Interviewer: Our starting design is a 78-residue minibinder: SEEEDEEEDADFNLEEFLKFVYNEMKDQYEEAEKKLKEAKKLLEEERKNGKKSFHIKMTTDVEEIRKKYKAWRRAKQQ

Its target is the transcription regulator AsnC/Lrp ligand binding domain-containing protein: MILGHRLRLDPAKLGRGLQALLSVQVRPHRRELVGPFVERIRALPESLTVFHLTGPDDYLVHVAVADMTDLQRLVLDEFTSRREVARVETRLIFQQWDCGPMLPPSPTAQTG

In silico complex, binder last:
């Protein structure tokens, strides 16, 4: 099944050679602000993927930026500035490997 | 206490707070950049004695920074 197709671009060749994972905790009493927050994060040019997690952090955001200064500015301006954000842990991506194509689970049928 | 539904502190200044947050972040990001450069250098040289750890994590605890900012602001008003 093909869900569609799109170009896979190397972020470094677009001037975004620094990648990071942002683990975001939302303030417990500001959950009404989360929907608009997630929509904004999904719309950022720096955002590659956003995951909603079961915890202990609420979201994991994969971003790509040009350098450390831009990363700091991104976290400040788009994450920690929001009332709904309690904490952000930023981890730099040192290496990333793409894995093989997605395959269905192997069948283990026994037919007599 | 259930004080999160109260409005922000009436003296709260968003621009001033964001400068405060930036200053709290600055050292971590500078240190992270140094560690990242060293890690990339070690990988390129394939130096593998396992003597260096590449733990790079920046934490921005907004709740704690908010407390520090409010304390700083009160001290400044004295």
């Amino acid at each position: 099944m093909i869900l569609g197709h799109r170009l896979r671009l190397d972020p470094a060749k677009l001037g975004r050679g620094l990648q990071a994972l942002l683990s975001v905790q939302v303030r417990p009493h500001r959950r009404e602000l989360v929907g608009p927050f997630v929509e904004r994060i999904r719309a950022l040019p720096e955002s590659l993927t956003v995951f909603h997690l079961t915890g202990p952090d609420d979201y994991l955001v994969h971003v790509a930026v040009a350098d450390m200064t831009d990363l700091q500015r991104l976290v400040l301006d788009e994450f920690t500035s929001r009332r709904e954000v309690a904490r952000v842990e930023t981890r730099l991506i040192f290496q990333q490997w793409d894995c093989g194509p997605m395959l269905p689970p192997s069948p283990t049928a026994q037919t007599g | 206490s259930e004080e999160e539904d109260e409005e922000e502190d009436a003296d709260f200044n968003l621009e001033e707070f964001l400068k405060f947050v930036y200053n709290e972040m600055k050292d971590q990001y500078e240190e992270a950049e140094k560690k990242l450069k060293e890690a990339k250098k070690l990988l390129e040289e394939e130096r593998k004695n396992g003597k260096k750890s590449f733990h790079i994590k920046m934490t921005t605890d907004v709740e704690e920074i908010r407390k520090k900012y409010k304390a700083w602001r009160r001290a400044k008003q004295q």

How does the binder sit on it?

Designer: Nothing here has been made or tested; the structures and binding effects are all predictions. The binder's first helix lays Leu18, Val21, Tyr22, Met25 and Tyr29 against a helical target surface that includes Met68, Gln72 and Leu76, then continues to target Leu92 and Phe94. Binder Met58 and Thr60 pair backbone to backbone with a target strand at Thr90 and Val88. The binder's second helix begins at target Ala86, near Arg27.

Interviewer: Should the binder substitution Leu18→Lys be considered a downgrade?

Designer: No, it is a predicted upgrade, and becomes the baseline for what follows. Like leucine, lysine rests against target Leu76 and Ser81, but its charged tip also forms a salt bridge with Asp77. That combination of packing and charge plausibly explains the gain. Elsewhere, binder Arg66 gains hydrogen bonds to the backbone of target Arg82 and Val85, while binder Tyr22 and Met25 lose some packing.

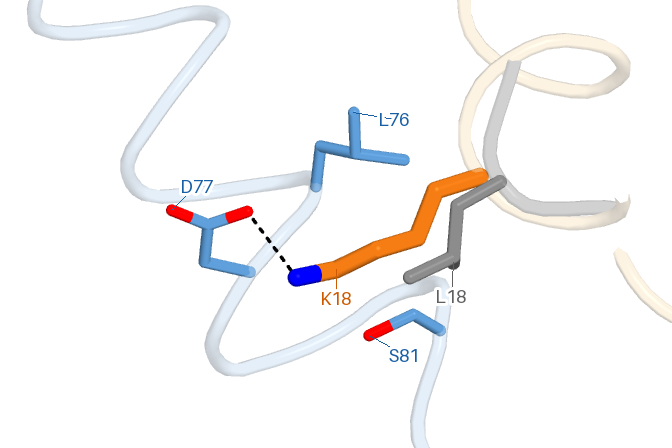
Leu18→Lys beside target Leu76, Asp77 and Ser81, with the old side chain gray, the new one orange and target residues blue. Only one of the repeated predictions is pictured each time, with dashes for its possible hydrogen bonds; the text goes by what most predictions agree on, which may be fewer bonds.

Interviewer: Is Glu6→Asp likely to reinforce the interaction?

Designer: No, predicted binding stays about the same, so the baseline stands. In the binder's opening loop, Glu6 forms a salt bridge with target Arg27. The shorter aspartate keeps the charge but finds no lasting partner.

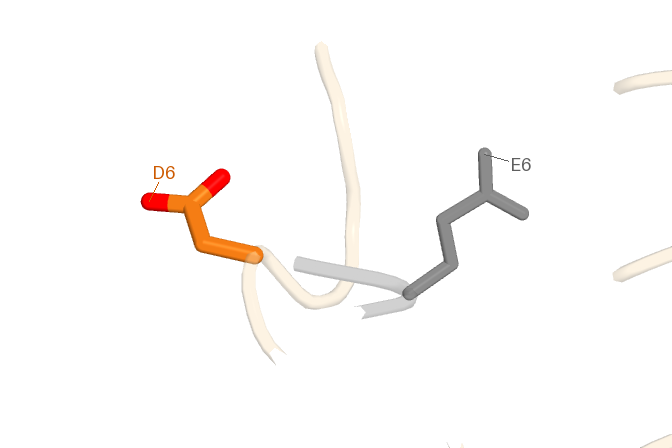
Glu6→Asp, with the old binder overlaid on the new pose and no target residue close enough to draw.

Interviewer: Would you label Glu6→Arg a gain, a loss or neutral?

Designer: Neutral in the predictions, and it is not kept. Reversing the charge also removes the bridge to target Arg27. Two substitutions now give it up at no evident cost, suggesting that it contributes little.

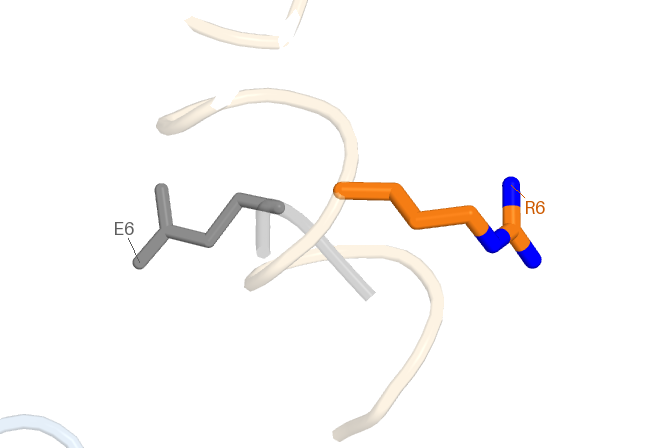
Glu6→Arg, with the old binder overlaid on the new pose and no target residue in range.

Interviewer: Is binding preserved, improved or reduced after Tyr29→Asn?

Designer: Predicted binding is reduced, so tyrosine stays. Its ring reaches from the first helix across target Met68, Leu71 and Gln72, whereas asparagine reaches only Gln72. A small polar side chain probably leaves this largely hydrophobic patch poorly covered. Binder Tyr22 also loses its packing against target Gln72.

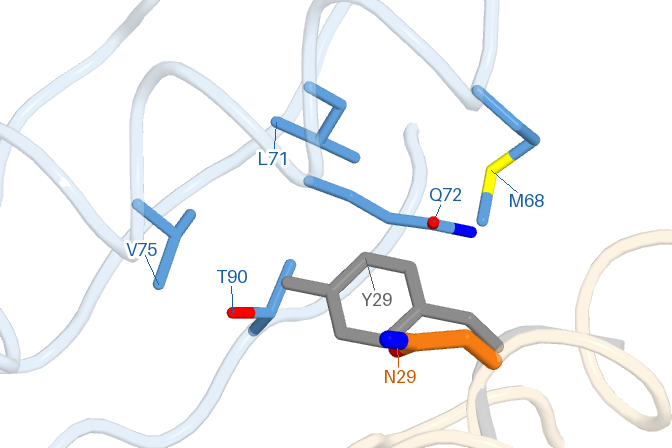
Tyr29→Asn among target Met68, Leu71, Gln72, Val75 and Thr90.

Interviewer: Does Phe12→Tyr count as a downgrade?

Designer: No, it is modelled as a lateral move, and is not adopted. This loop phenylalanine only grazes target Arg83, and tyrosine, despite its added hydroxyl, holds no contact.

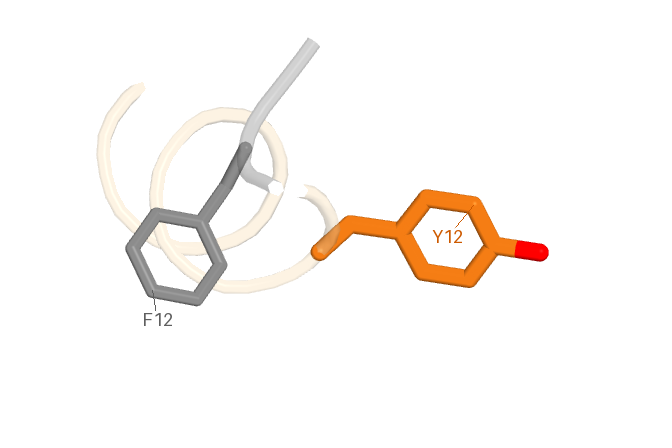
Phe12→Tyr, with the old binder superimposed on the new pose and no target residue near enough to show.

Interviewer: Would Lys18→Arg strengthen the interaction?

Designer: No, it is expected to undermine it, and lysine remains. Arginine keeps the salt bridge to target Asp77 and the contact with Leu76, but stops packing against Asp77 and Ser81. Positive charge alone seems insufficient; lysine's slimmer end may fit better than a broad guanidinium group.

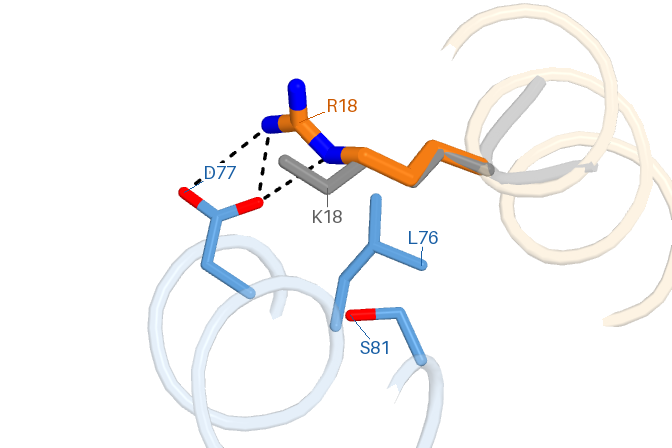
Lys18→Arg beside target Leu76, Asp77 and Ser81.

Interviewer: Gain, loss or neutral for Lys18→Ala?

Designer: A predicted loss, leaving the baseline unchanged. Alanine still touches target Leu76 but no longer Asp77 or Ser81, and binder Arg66 loses its hydrogen bonds to the target backbone. A lone methyl group appears to lack the reach and charge that suit this site.

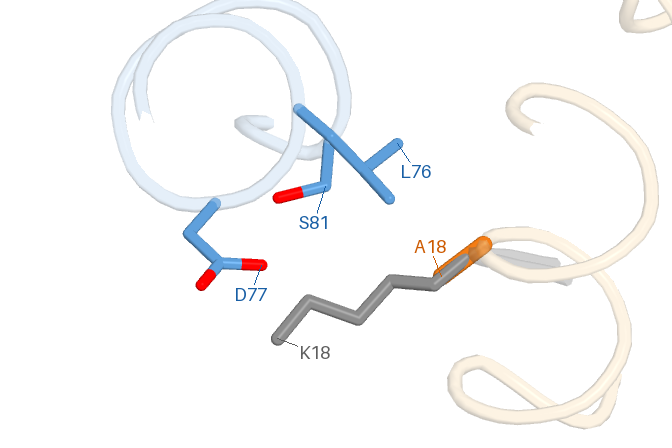
Lys18→Ala beside target Leu76, Asp77 and Ser81.

Interviewer: What happens to binding with Leu14→Tyr, Tyr22→Phe and Arg66→Lys together?

Designer: It is predicted to fall, and none is kept. In the second helix, Lys66 loses arginine's hydrogen bonds to target Arg82 and Val85 and its packing against Arg27, yet remains near Arg27's positive charge. Binder Glu63 also lets go of target Ala86. In the first helix, Tyr14 loses a glancing contact with target Ser81, while Phe22 adds Leu76 packing and a backbone hydrogen bond to Gln72. Losing arginine's branched hydrogen bond donor is a plausible cause, but this design cannot isolate it.

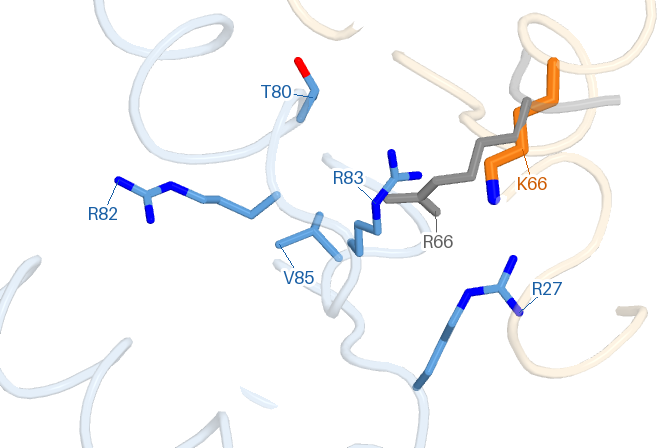
Arg66→Lys near target Arg27, Thr80, Arg82, Arg83 and Val85.

Interviewer: Is Glu8→Leu a step down from the baseline?

Designer: No, the prediction is a step sideways, so glutamate stays. It merely brushes target Arg83 from the opening loop, and hydrophobic leucine finds no target surface to settle against.

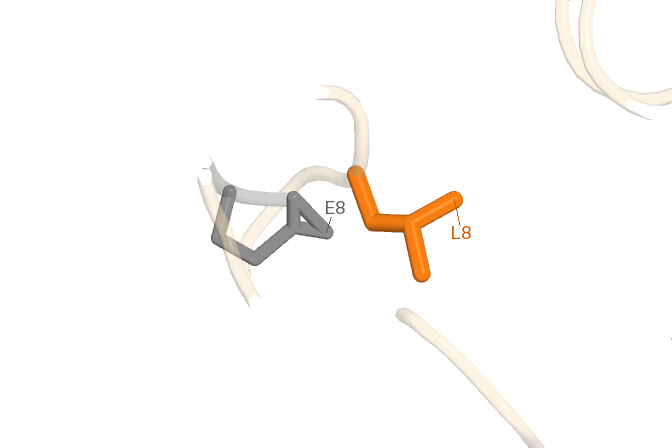
Glu8→Leu, with the old binder overlaid on the new pose and no target residue in range.

Interviewer: Are Glu6→Asp, Glu8→Asp and Lys18→Leu together likely to reinforce binding?

Designer: No, they are predicted to weaken it, and are dropped. Neither aspartate holds a contact. Leu18 keeps target Ser81 but loses Leu76 and Asp77, and binder Arg66 again loses its hydrogen bonds. New bridges from binder Asp5 and Glu7 to target Arg30 apparently do not compensate. The earlier single substitutions point to position 18 as the likeliest cause.

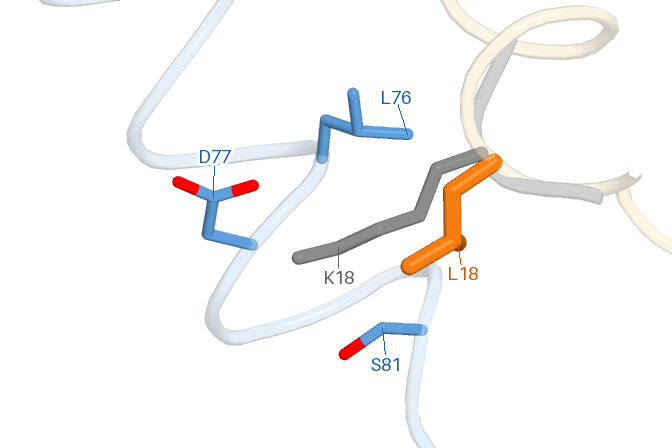
Lys18→Leu beside target Leu76, Asp77 and Ser81.

Interviewer: How would you label Thr60→Ile?

Designer: A predicted gain, and it joins Lys18 in the baseline. Both residues pack against target Thr80 and share a backbone hydrogen bond with Val88, so the local contacts alone do not explain it. Isoleucine keeps the beta branching that suits a strand while offering more hydrophobic bulk. It may help seat the first helix, where Tyr22 now meets target Leu76, and binder Met25 meets target Val75 and Leu76.

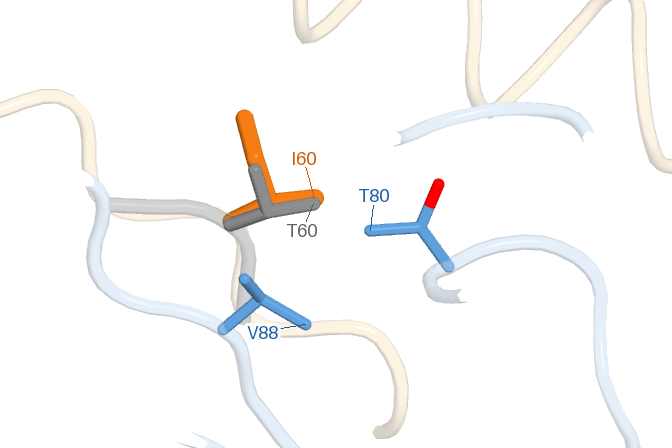
Thr60→Ile beside target Thr80 and Val88.

Interviewer: Is binding preserved, improved or reduced with Tyr29→Phe, Glu33→Asp and Lys48→Tyr?

Designer: Improved, by prediction, and all three enter the baseline. Phe29 keeps target Met68, Leu71 and Gln72 and adds Val75, consistent with a nonpolar ring suiting this patch. The shorter Asp33 still meets target Met68, and loop position 48 has no stable contact before or after. Binder Met25 also gains target Thr80, and the opening loop gains target Arg30 and Arg83. No single substitution can take the credit.

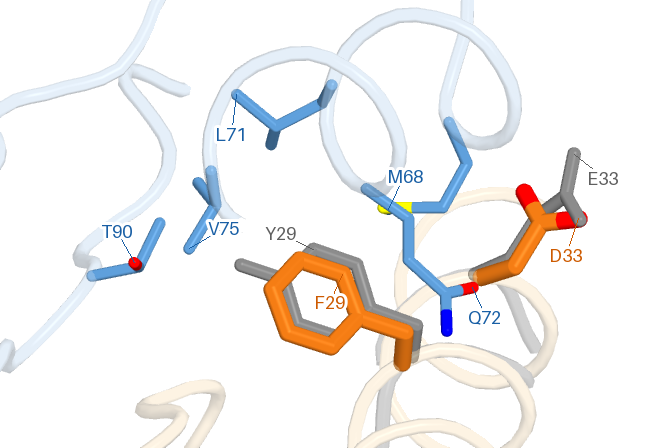
Tyr29→Phe and Glu33→Asp with target Met68, Leu71, Gln72, Val75 and Thr90.

Interviewer: Is the design with Val21→Ile, Arg47→Lys and Met58→Ile a downgrade?

Designer: Yes, a computed downgrade, so the baseline holds. In the strand, Ile58 keeps the backbone hydrogen bond to target Thr90 but loses methionine's packing against Thr90 and Leu92, perhaps for lack of reach. Ile21 adds target Thr80 to its Leu76 contact, although binder Phe17 loses target Ser81. Loop position 47 remains unengaged. Position 58 is a reasonable suspect, but the effects are not separated.

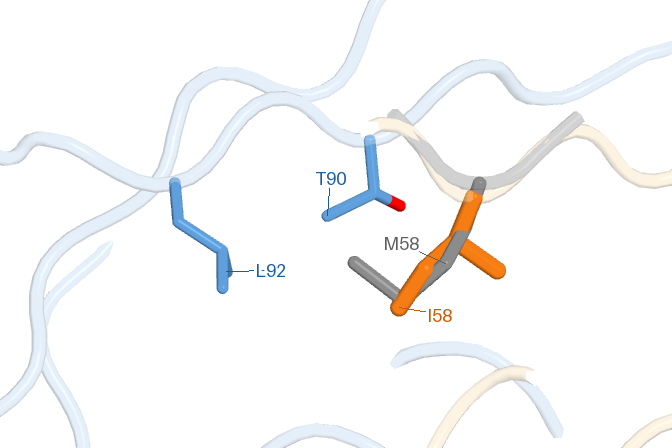
Met58→Ile beside target Thr90 and Leu92.

Interviewer: Would Met25→Gln, Val62→His and Arg66→His reinforce the interaction?

Designer: No, they are expected to undermine it, and none carries forward. Met25 lies against target Val75, Leu76 and Thr80, whereas polar glutamine only skims Gln72. His62 retains target Ala86 but loses Thr80, and His66 gives up all of arginine's contacts. Both binder helices lose contacts, and any of the three substitutions could contribute.

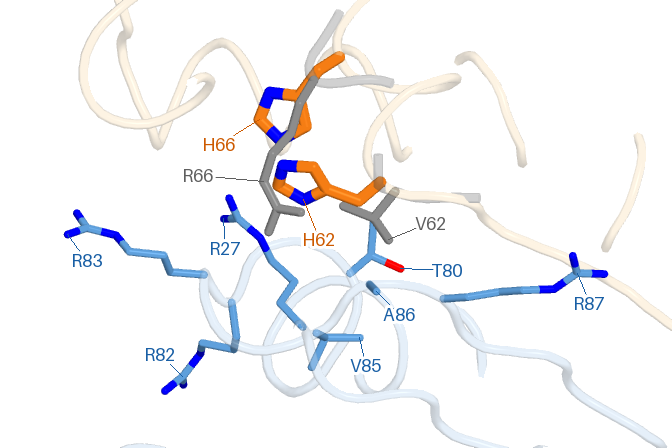
Val62→His and Arg66→His near target residues including Arg27, Thr80, Arg82, Val85 and Ala86.

Interviewer: Is Lys40→Arg a gain, a loss or neutral?

Designer: Neutral as modelled, so lysine stays. Late in the first helix, packing against target Phe94 is exchanged for a hydrogen bond to the backbone of target Gly17. The two may be of similar value.

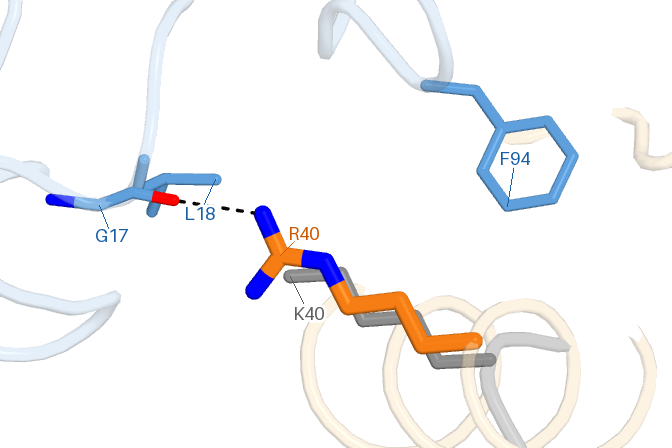
Lys40→Arg near target Gly17, Leu18 and Phe94.

Interviewer: Does Thr59→Ile preserve, improve or reduce binding?

Designer: It preserves predicted binding, and is not adopted. Isoleucine adds target Arg87 to threonine's Glu89 contact, while binder Lys57 loses both packing and a like-charge encounter with target Arg91. Unlike position 60, this strand position faces charged residues, which may offer little reward for hydrophobic bulk.

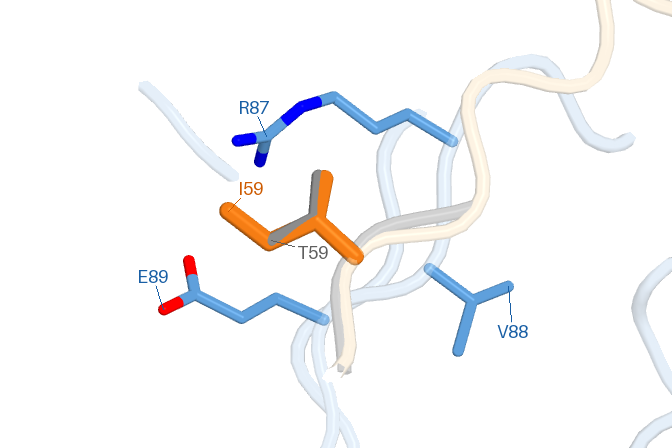
Thr59→Ile beside target Arg87, Val88 and Glu89.

Interviewer: Should we consider Asp11→Asn a downgrade?

Designer: No, it is predicted to be essentially level, and the baseline stands. Neither loop residue has a lasting target contact, so removing the charge seems to matter little.

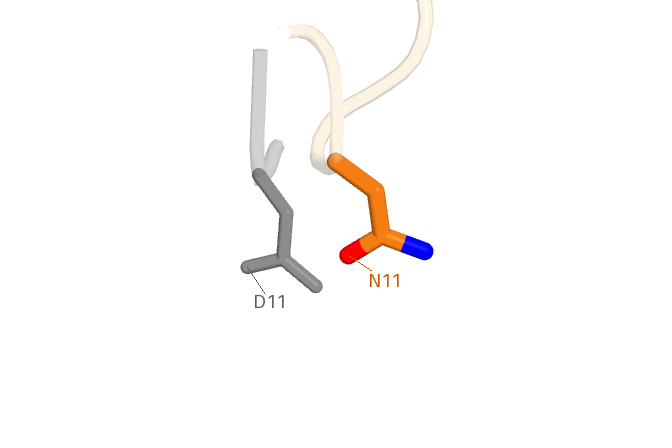
Asp11→Asn, with no target residue close enough to draw.

Interviewer: Is Ala10→Pro likely to strengthen the interaction?

Designer: No, it is expected to leave it as is, so alanine stays. Proline restricts a loop's backbone, but neither residue here engages the target consistently.

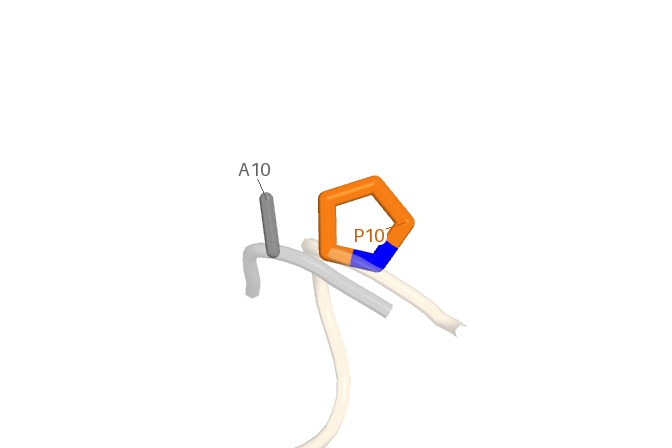
Ala10→Pro, with no target residue near enough to show.

Interviewer: Which label fits Glu7→Lys?

Designer: Neutral for predicted binding, and it is not kept. Glu7 lies against target Arg83 and forms a salt bridge with it, while lysine holds no contact. As at position 6, a bridge from this loop appears dispensable.

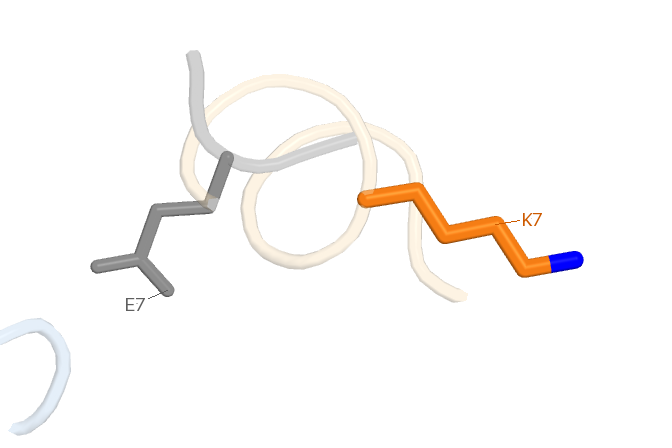
Glu7→Lys, with the old binder overlaid on the new pose and no target residue in range.

Interviewer: Which design comes out best overall?

Designer: The one carrying Leu18→Lys, Tyr29→Phe, Glu33→Asp, Lys48→Tyr and Thr60→Ile. Its predicted binding is far better than the starting design's, and its interface is modelled with confidence. Its sequence is: SEEEDEEEDADFNLEEFKKFVYNEMKDQFEEADKKLKEAKKLLEEERYNGKKSFHIKMTIDVEEIRKKYKAWRRAKQQ

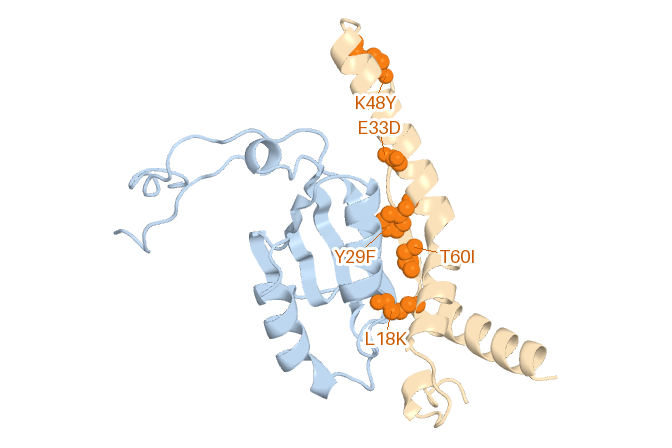
The whole final complex, with the target pale blue, the binder pale orange and side chains that differ from the start as orange spheres.

Interviewer: What does this target want from a binder?

Designer: Along the binder's first helix, the predictions favor lysine at 18, pairing with target Asp77 while touching Ser81, and an aromatic ring at 29 over target Met68 and Leu71. Between them, binder Val21, Tyr22 and Met25 cover the surface around target Leu76. Farther along, binder Leu36 and Leu43 lie against target Phe94.

In the binder's strand, they favor isoleucine over threonine at 60, with backbone pairing to the target intact. They also appear to favor flexible methionines at 25 and 58, compact valine at 62, and arginine at 66 to hydrogen bond with the target backbone, although that evidence comes from combined substitutions.

They argue against leucine, alanine or even arginine at 18, and against a small polar residue such as asparagine at 29. Single substitutions in the opening loop leave predicted binding about the same, even when they break a salt bridge, so the helices and strand appear to carry the interface.